Designing a nanobody against a four-helix bundle

A lysine on one helix of the target, a four-helix bundle protein from Bacillota, offers a binder a positive charge, a greasy stalk and an accessible backbone.

Target sequence: MSESLVIKDFRTLKVWQKANALEQEIGELVKGFPSHEQYRLTDQLIRASRSIGANIAEGNTQLFVKRELFHANSALGSAGECRNHLLTAYQNDYINREQYDAFDKKLIEIIKMLFGYIKVLKSNSDNESDAATNW

Starting nanobody: QVQLQESGGGLVQAGGSLRLSCAASGSTPFLFNMGWYRQAPGKEREFVAGIVGFGDTKYADSVKGRFTISRDNDTVYLQMNSLKPEDTAVYYCAADSNIRDSPDFDFDYWGQGTQVTVSS

The predicted pose of the binder on its target:
């Protein structure tokens, strides 16, 4: 290795900052959900929203780009799960059309930023190995 | 190679409006930040507005409340309302692919500029 090991700060990643902001907004949104959803839809949506940033942070800590790509892709999955749960909340009238559209737009923006982040990671990995990634 | 092309400049009366647009083209990495700078004759180039990703906006104090930056994919817009003669400048589009936040925008790509002239 031509460079020394350093502790990366995932908090400087723009996509992490967006995911973290969304997580806080979802925390406020779910306060309006009925109490019978507390350990059901509310819990699922909170967990999915927290997982976006958690996966970005876990991946950014990894030493190997292949591992970072794996966790970035897992963050994509968590963002998709959030979109599903928000749609369920809308279909059950827990949130209105305006709230649904606003949050879905924010998740689409995070997904687009994850695509950009992954592209940067793939560009860096092209300088390390010709070995094909099978994951 | 990212190429940025501004359009929408021109001559307008004080109090008027203009909308600038800037399209990115070429084989590009993802552009995380886009923004606008301007340079008046005899002055240094100054920040006007920037957008982080697709949502967070920043404005120079001199344009707050009058200018609005927006973005659709790799096209950035600057809606300029209530224009003043002191807004006369060459306006430059700028962008970067930096995945990390920083205190200031550190743009890697710059357009050729478009002239905006506000007559009194």
């Amino acid at each position: 290795m031509s460079e020394s090991l350093v502790i990366k700060d995932f908090r400087t990643l723009k996509v992490w900052q967006k995911a973290n902001a969304l997580e806080q907004e979802i925390g406020e949104l779910v306060k309006g959900f009925p109490s019978h959803e507390q350990y059901r839809l509310t819990d699922q949506l909170i967990r999915a929203s927290r997982s976006i940033g958690a996966n970005i942070a876990e991946g950014n800590t990894q030493l190997f780009v292949k591992r970072e790509l794996f966790h970035a892709n897992s963050a994509l999955g968590s963002a998709g799960e959030c979109r599903n749960h928000l749609l369920t909340a809308y279909q059950n009238d827990y949130i209105n059309r305006e709230q649904y559209d606003a949050f879905d737009k924010k998740l689409i923006e995070i997904i687009k930023m994850l695509f950009g982040y992954i592209k940067v990671l793939k560009s860096n990995s092209d300088n390390e190995s010709d070995a094909a990634t099978n994951w | 190679q990212v190429q940025l092309q501004e359009s929408g400049g021109g001559l307008v009366q004080a109090g008027g409006s203009l909308r600038l647009s800037c399209a990115a083209s070429g084989s590009t990495p993802f552009l995380f930040n886009m923004g606008w700078y301007r340079q008046a004759p005899g002055k240094e180039r100054e920040f006007v507005a920037g957008i982080v990703g697709f949502g967070d906006t920043k404005y120079a104090d001199s344009v707050k409340g009058r200018f609005t930056i927006s973005r659709d994919n790799d096209t950035v817009y600057l809606q300029m309302n209530s224009l003043k003669p002191e807004d006369t400048a060459v306006y430059y589009c700028a962008a970067d692919s930096n995945i990390r936040d920083s205190p200031d925008f550190d743009f890697d790509y710059w357009g050729q500029g478009t002239q905006v002239t506000v007559s009194s």

That residue is target Lys14, and all three binding loops (CDRs) of the starting design reach it. Numbering is sequential along each chain, without an antibody scheme. All structures and binding effects here are computed estimates, and only experiments could confirm them. Swaps are made in the nanobody, and each variant is compared with the baseline, the best design so far.

1. F54M+D56E+R100Y+D101L. In CDR2, Phe54 rests on target Lys112 and Asp56 forms a salt bridge with target Lys18. In CDR3, Arg100 hydrogen-bonds to target Asp9 and Thr12, while Asp101 pairs backbones with Thr12. This variant is predicted to bind less strongly. It has no reliable placement, and any of the swaps could be responsible.

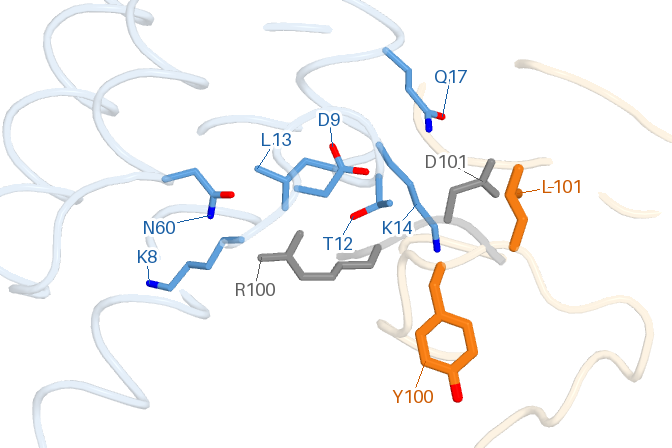
R100Y+D101L laid onto the baseline pose near target Asp9, Thr12 and Gln17, with old side chains gray, new ones orange and target residues blue. In every panel, a dashed line is a polar contact in that particular model; the text goes by what most predictions agree on, which may be fewer bonds.

2. V52F+D56R. Binder Val52 lies against target Lys14, and binder Asp56 pairs with target Lys18. Introduced into the baseline, these swaps produce a predicted loss in binding. The pose is uncertain; arginine would face a like charge, and phenylalanine may be too bulky.

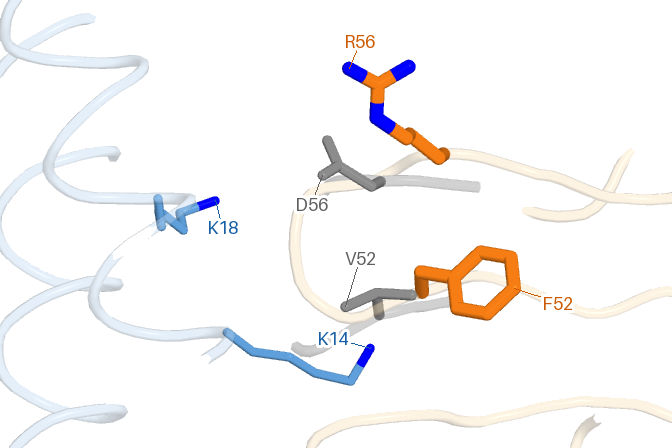
V52F+D56R beside target Lys14 and Lys18.

3. V52L+R100F. Binder Val52 touches target Lys14, and binder Arg100 covers target Thr12 and Leu13. When this pair is modeled, the complex is destabilized. No clear geometry emerges, perhaps because phenylalanine cannot supply arginine's side-chain hydrogen bonds.

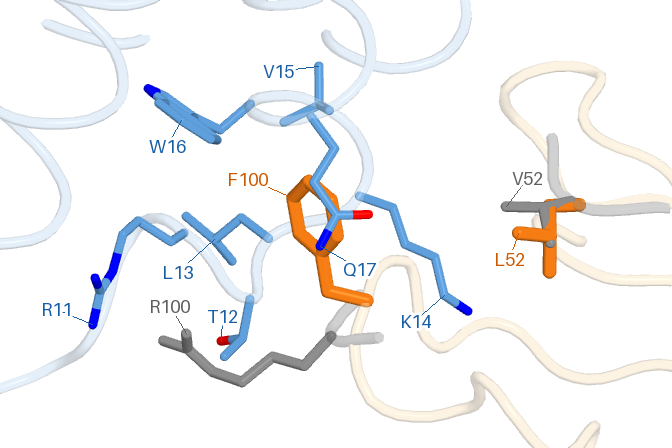
V52L+R100F laid onto the baseline pose near target Thr12, Leu13 and Lys14.

4. F54N+N98Y. Binder Phe54 leans on target Lys112, and binder Asn98 has a backbone hydrogen bond with target Lys14. The variant is expected to bind less strongly. Its position is unresolved; one possible cost is that asparagine covers less of a lysine stalk than a ring does.

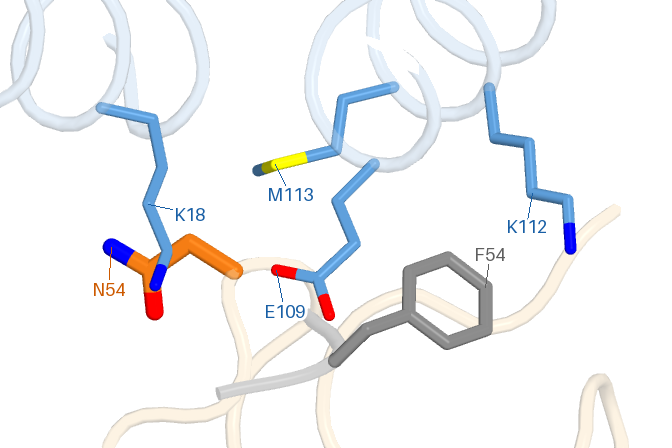
F54N laid onto the baseline pose near target Glu109, Lys112 and Met113.

5. G53E+I99T. Binder Gly53 has no lasting contact, whereas binder Ile99 nestles among target Leu13, Tyr117 and Val120 and pairs backbones with Lys14. These swaps produce a computed loss in binding. The nanobody finds no convincing fit, and threonine may be too small and polar for that hydrophobic patch.

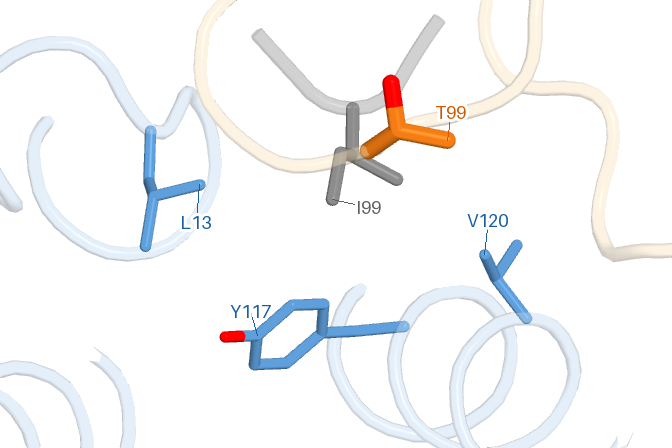
I99T beside target Leu13, Tyr117 and Val120.

6. G55Y+D96R+R100N+D101Y. Binder Gly55 makes no consistent contact, Asp96 grazes target Lys14, and binder Arg100 and Asp101 hold target Thr12. In the model, the complex is destabilized. The arrangement cannot be trusted, though lost arginine contacts and a positive charge near Lys14 are plausible causes.

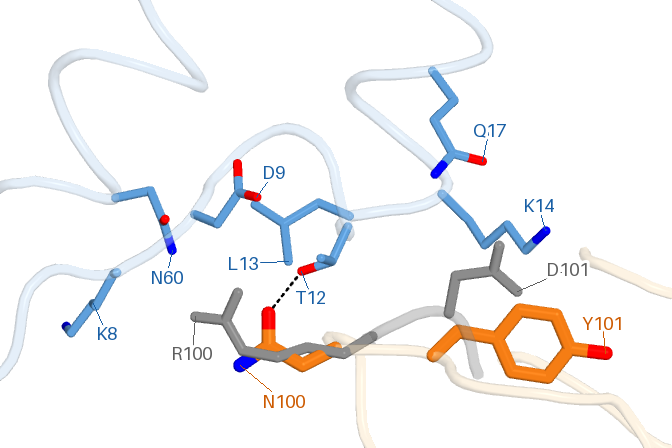
R100N+D101Y near target Asp9, Thr12, Lys14 and Gln17.

7. F30I+F54N. Phe30, in CDR1, lies over target Met113 and Gly116, and binder Phe54 meets target Lys112. This variant is predicted to bind more weakly. It lacks a well-defined pose, suggesting that at least one ring matters; glycine leaves a flat spot on a helix that suits an aromatic face.

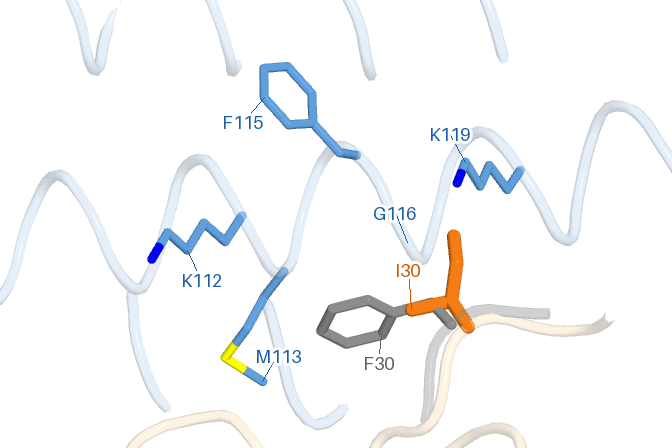
F30I laid onto the baseline pose near target Met113 and Gly116.

8. N98I+R100Q. Binder Asn98 bonds to target Lys14, and binder Arg100 reaches the backbone of target Asp9. Together the swaps bring a predicted loss in binding. The docking is ambiguous; glutamine can hydrogen-bond, but may miss arginine's reach or charge.

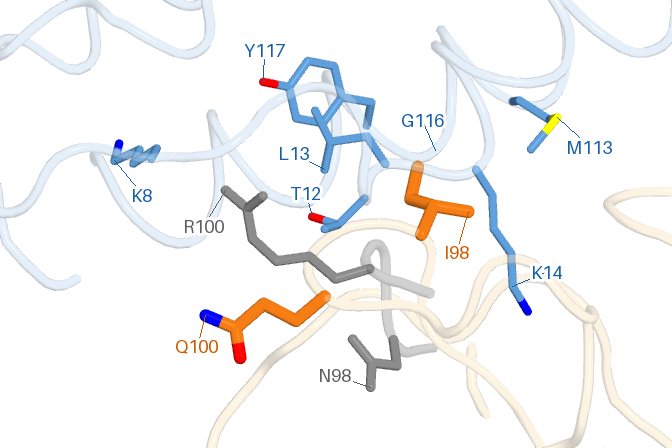
N98I+R100Q near target Thr12, Leu13 and Lys14.

9. N33E+I99E+R100Q+D101Q. Binder Asn33 hydrogen-bonds to target Lys14, while binder residues 99 to 101 run along target Thr12, Leu13 and Lys14. With these swaps, the modeled complex is destabilized. No dependable pose results, and placing a charge in Ile99's hydrophobic seat is one likely penalty.

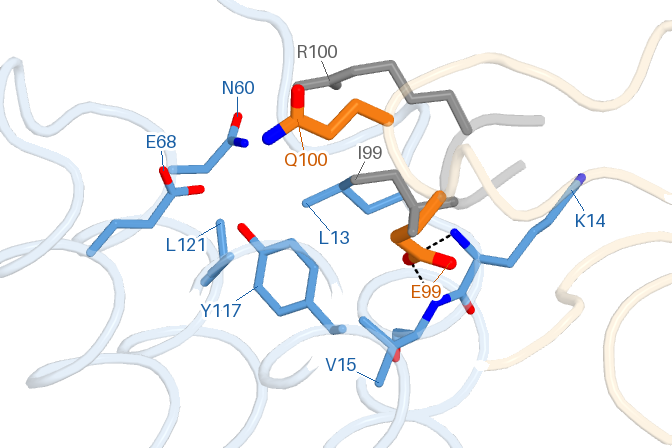
I99E+R100Q near target Leu13, Lys14 and Tyr117.

10. F54M+N98D. Binder Phe54 contacts target Lys112, and binder Asn98 contacts target Lys14. The variant is predicted to bind less strongly, so the starting design remains the baseline. Placement is doubtful; flexible methionine may be a poor substitute for a flat ring.

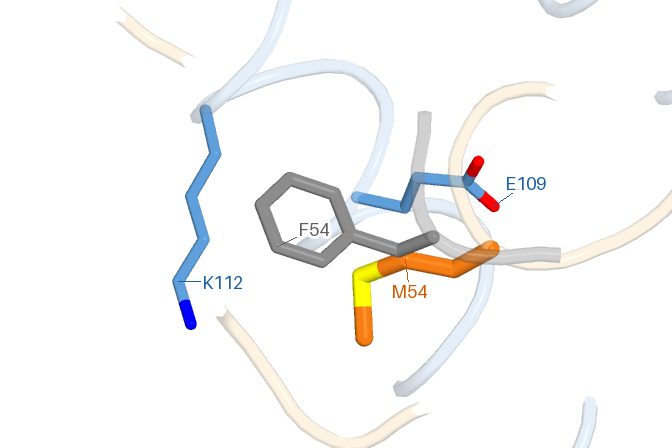
F54M beside target Glu109 and Lys112.

11. G55F+N98R. Binder Gly55 has no regular partner, and binder Asn98 holds target Lys14 through a backbone bond. The pair produces a large predicted gain in binding and becomes the baseline. Phe55 lies on target Lys105 and Glu109, and Arg98 keeps the backbone bond. Binder Thr28, Val52 and Phe54 gain backbone bonds with target Lys119, Lys18 and Glu109, respectively, while Asn33's hydrogen bond and Val52's packing with target Lys14 disappear. The added aromatic surface may help seat CDR2, although neither swap is tested alone.

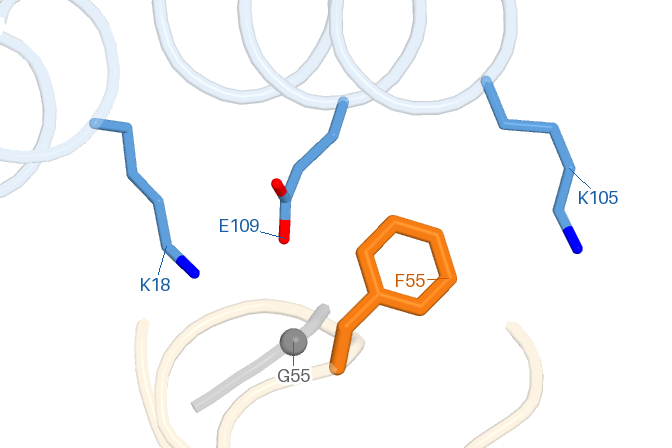
G55F near target Lys18, Lys105 and Glu109.

12. T28E+D101Q. Binder Thr28 has its backbone bond with target Lys119; binder Asp101 pairs backbones with target Thr12 and now hydrogen-bonds to Gln17. The modeled complex is stabilized, and both swaps carry forward. The backbone bonds persist, and Gln101 trades target Gln17 for packing on Lys14. Glu28 may suit the lysine-rich surroundings, though no salt bridge appears.

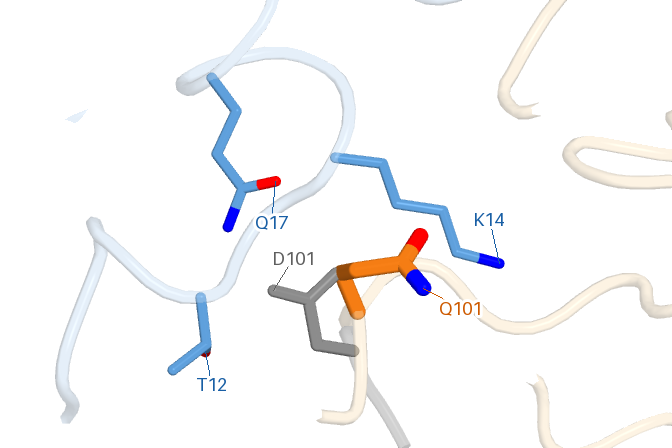
D101Q near target Thr12, Lys14 and Gln17.

13. P29F+V52I+S97T+R98N. Binder Pro29 and Ser97 only brush target Lys119 and Val120, respectively; binder Val52 and Arg98 have backbone bonds with target Lys18 and Lys14. This variant is predicted to bind more strongly and becomes the baseline. Phe29 spreads over target Lys119, Val120 and Ser123, a plausible source of the gain. Ile52 and the restored Asn98 keep their backbone bonds, Thr97 makes no stable contact, and binder Phe30 loses a contact with target Lys112.

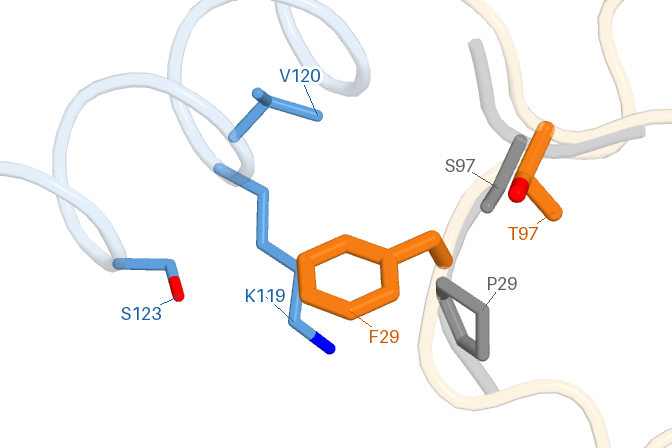
P29F+S97T near target Lys119, Val120 and Ser123.

14. G53N+I99L. Binder Gly53 now skims target Lys18, Glu109 and Met113, and binder Ile99 fills the patch at target Leu13, Tyr117 and Val120. These swaps produce a large predicted loss in binding. No credible pose remains. Position 53 may lack room for a side chain, or the patch may need isoleucine's shape as well as its greasiness.

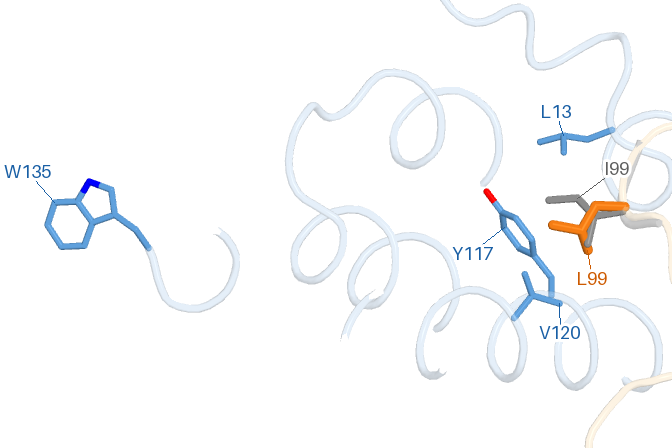
I99L near target Leu13, Tyr117 and Val120.

15. F32D+Q101N. Binder Phe32 sits against target Lys14, Met113 and Gly116, and binder Gln101 touches target Thr12 and Lys14. When the pair is modeled, the complex is strongly destabilized. The binder's position becomes unclear, probably because a small charged group replaces a ring on a largely nonpolar surface, though the shorter Asn101 may contribute.

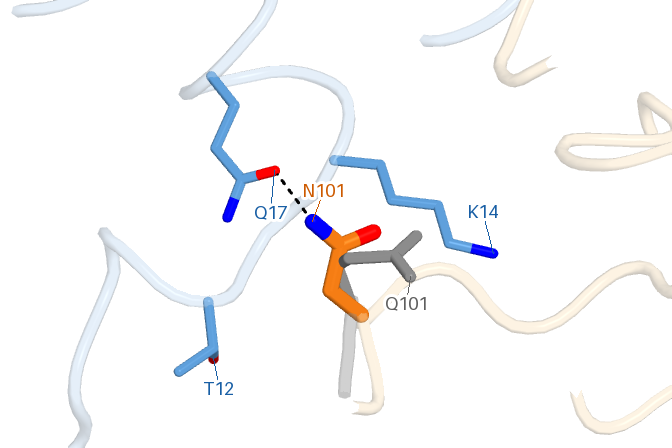
Q101N near target Thr12, Lys14 and Gln17.

The best design is variant 13, which carries T28E+P29F+V52I+G55F+S97T+D101Q. It has a confidently modeled interface and is predicted to bind far more strongly than the start.

Final nanobody: QVQLQESGGGLVQAGGSLRLSCAASGSEFFLFNMGWYRQAPGKEREFVAGIIGFFDTKYADSVKGRFTISRDNDTVYLQMNSLKPEDTAVYYCAADTNIRQSPDFDFDYWGQGTQVTVSS

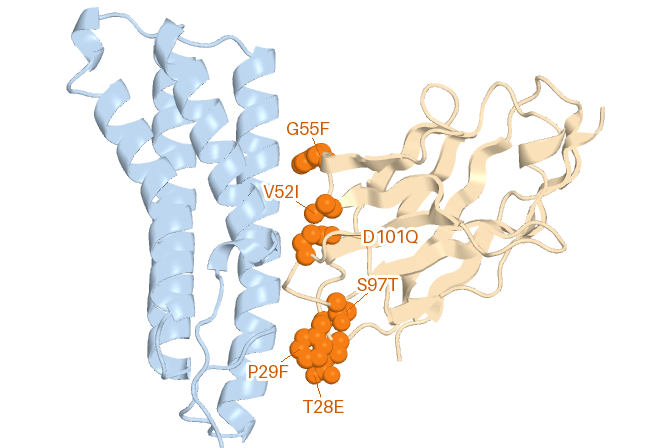
The whole final complex, with the target pale blue, the binder pale orange and side chains that differ from the start as orange spheres.

The predictions favor aromatic cover along the target helix from Lys105 to Ser123, supplied by binder phenylalanines at 29, 30, 32, 54 and 55. They favor Ile99 in the hydrophobic patch, Arg100 reaching target Asp9 and Thr12, and acidic Asp56 and Asp96 forming salt bridges with target Lys18 and Lys14. Binder positions 28, 52, 98 and 101 make backbone bonds and accept some side-chain change. The predictions argue against shrinking the rings, adding a side chain at 53, putting positive charges at 56 or 96, and replacing Ile99 or Arg100. Because every variant combines swaps, each single-position preference remains an inference.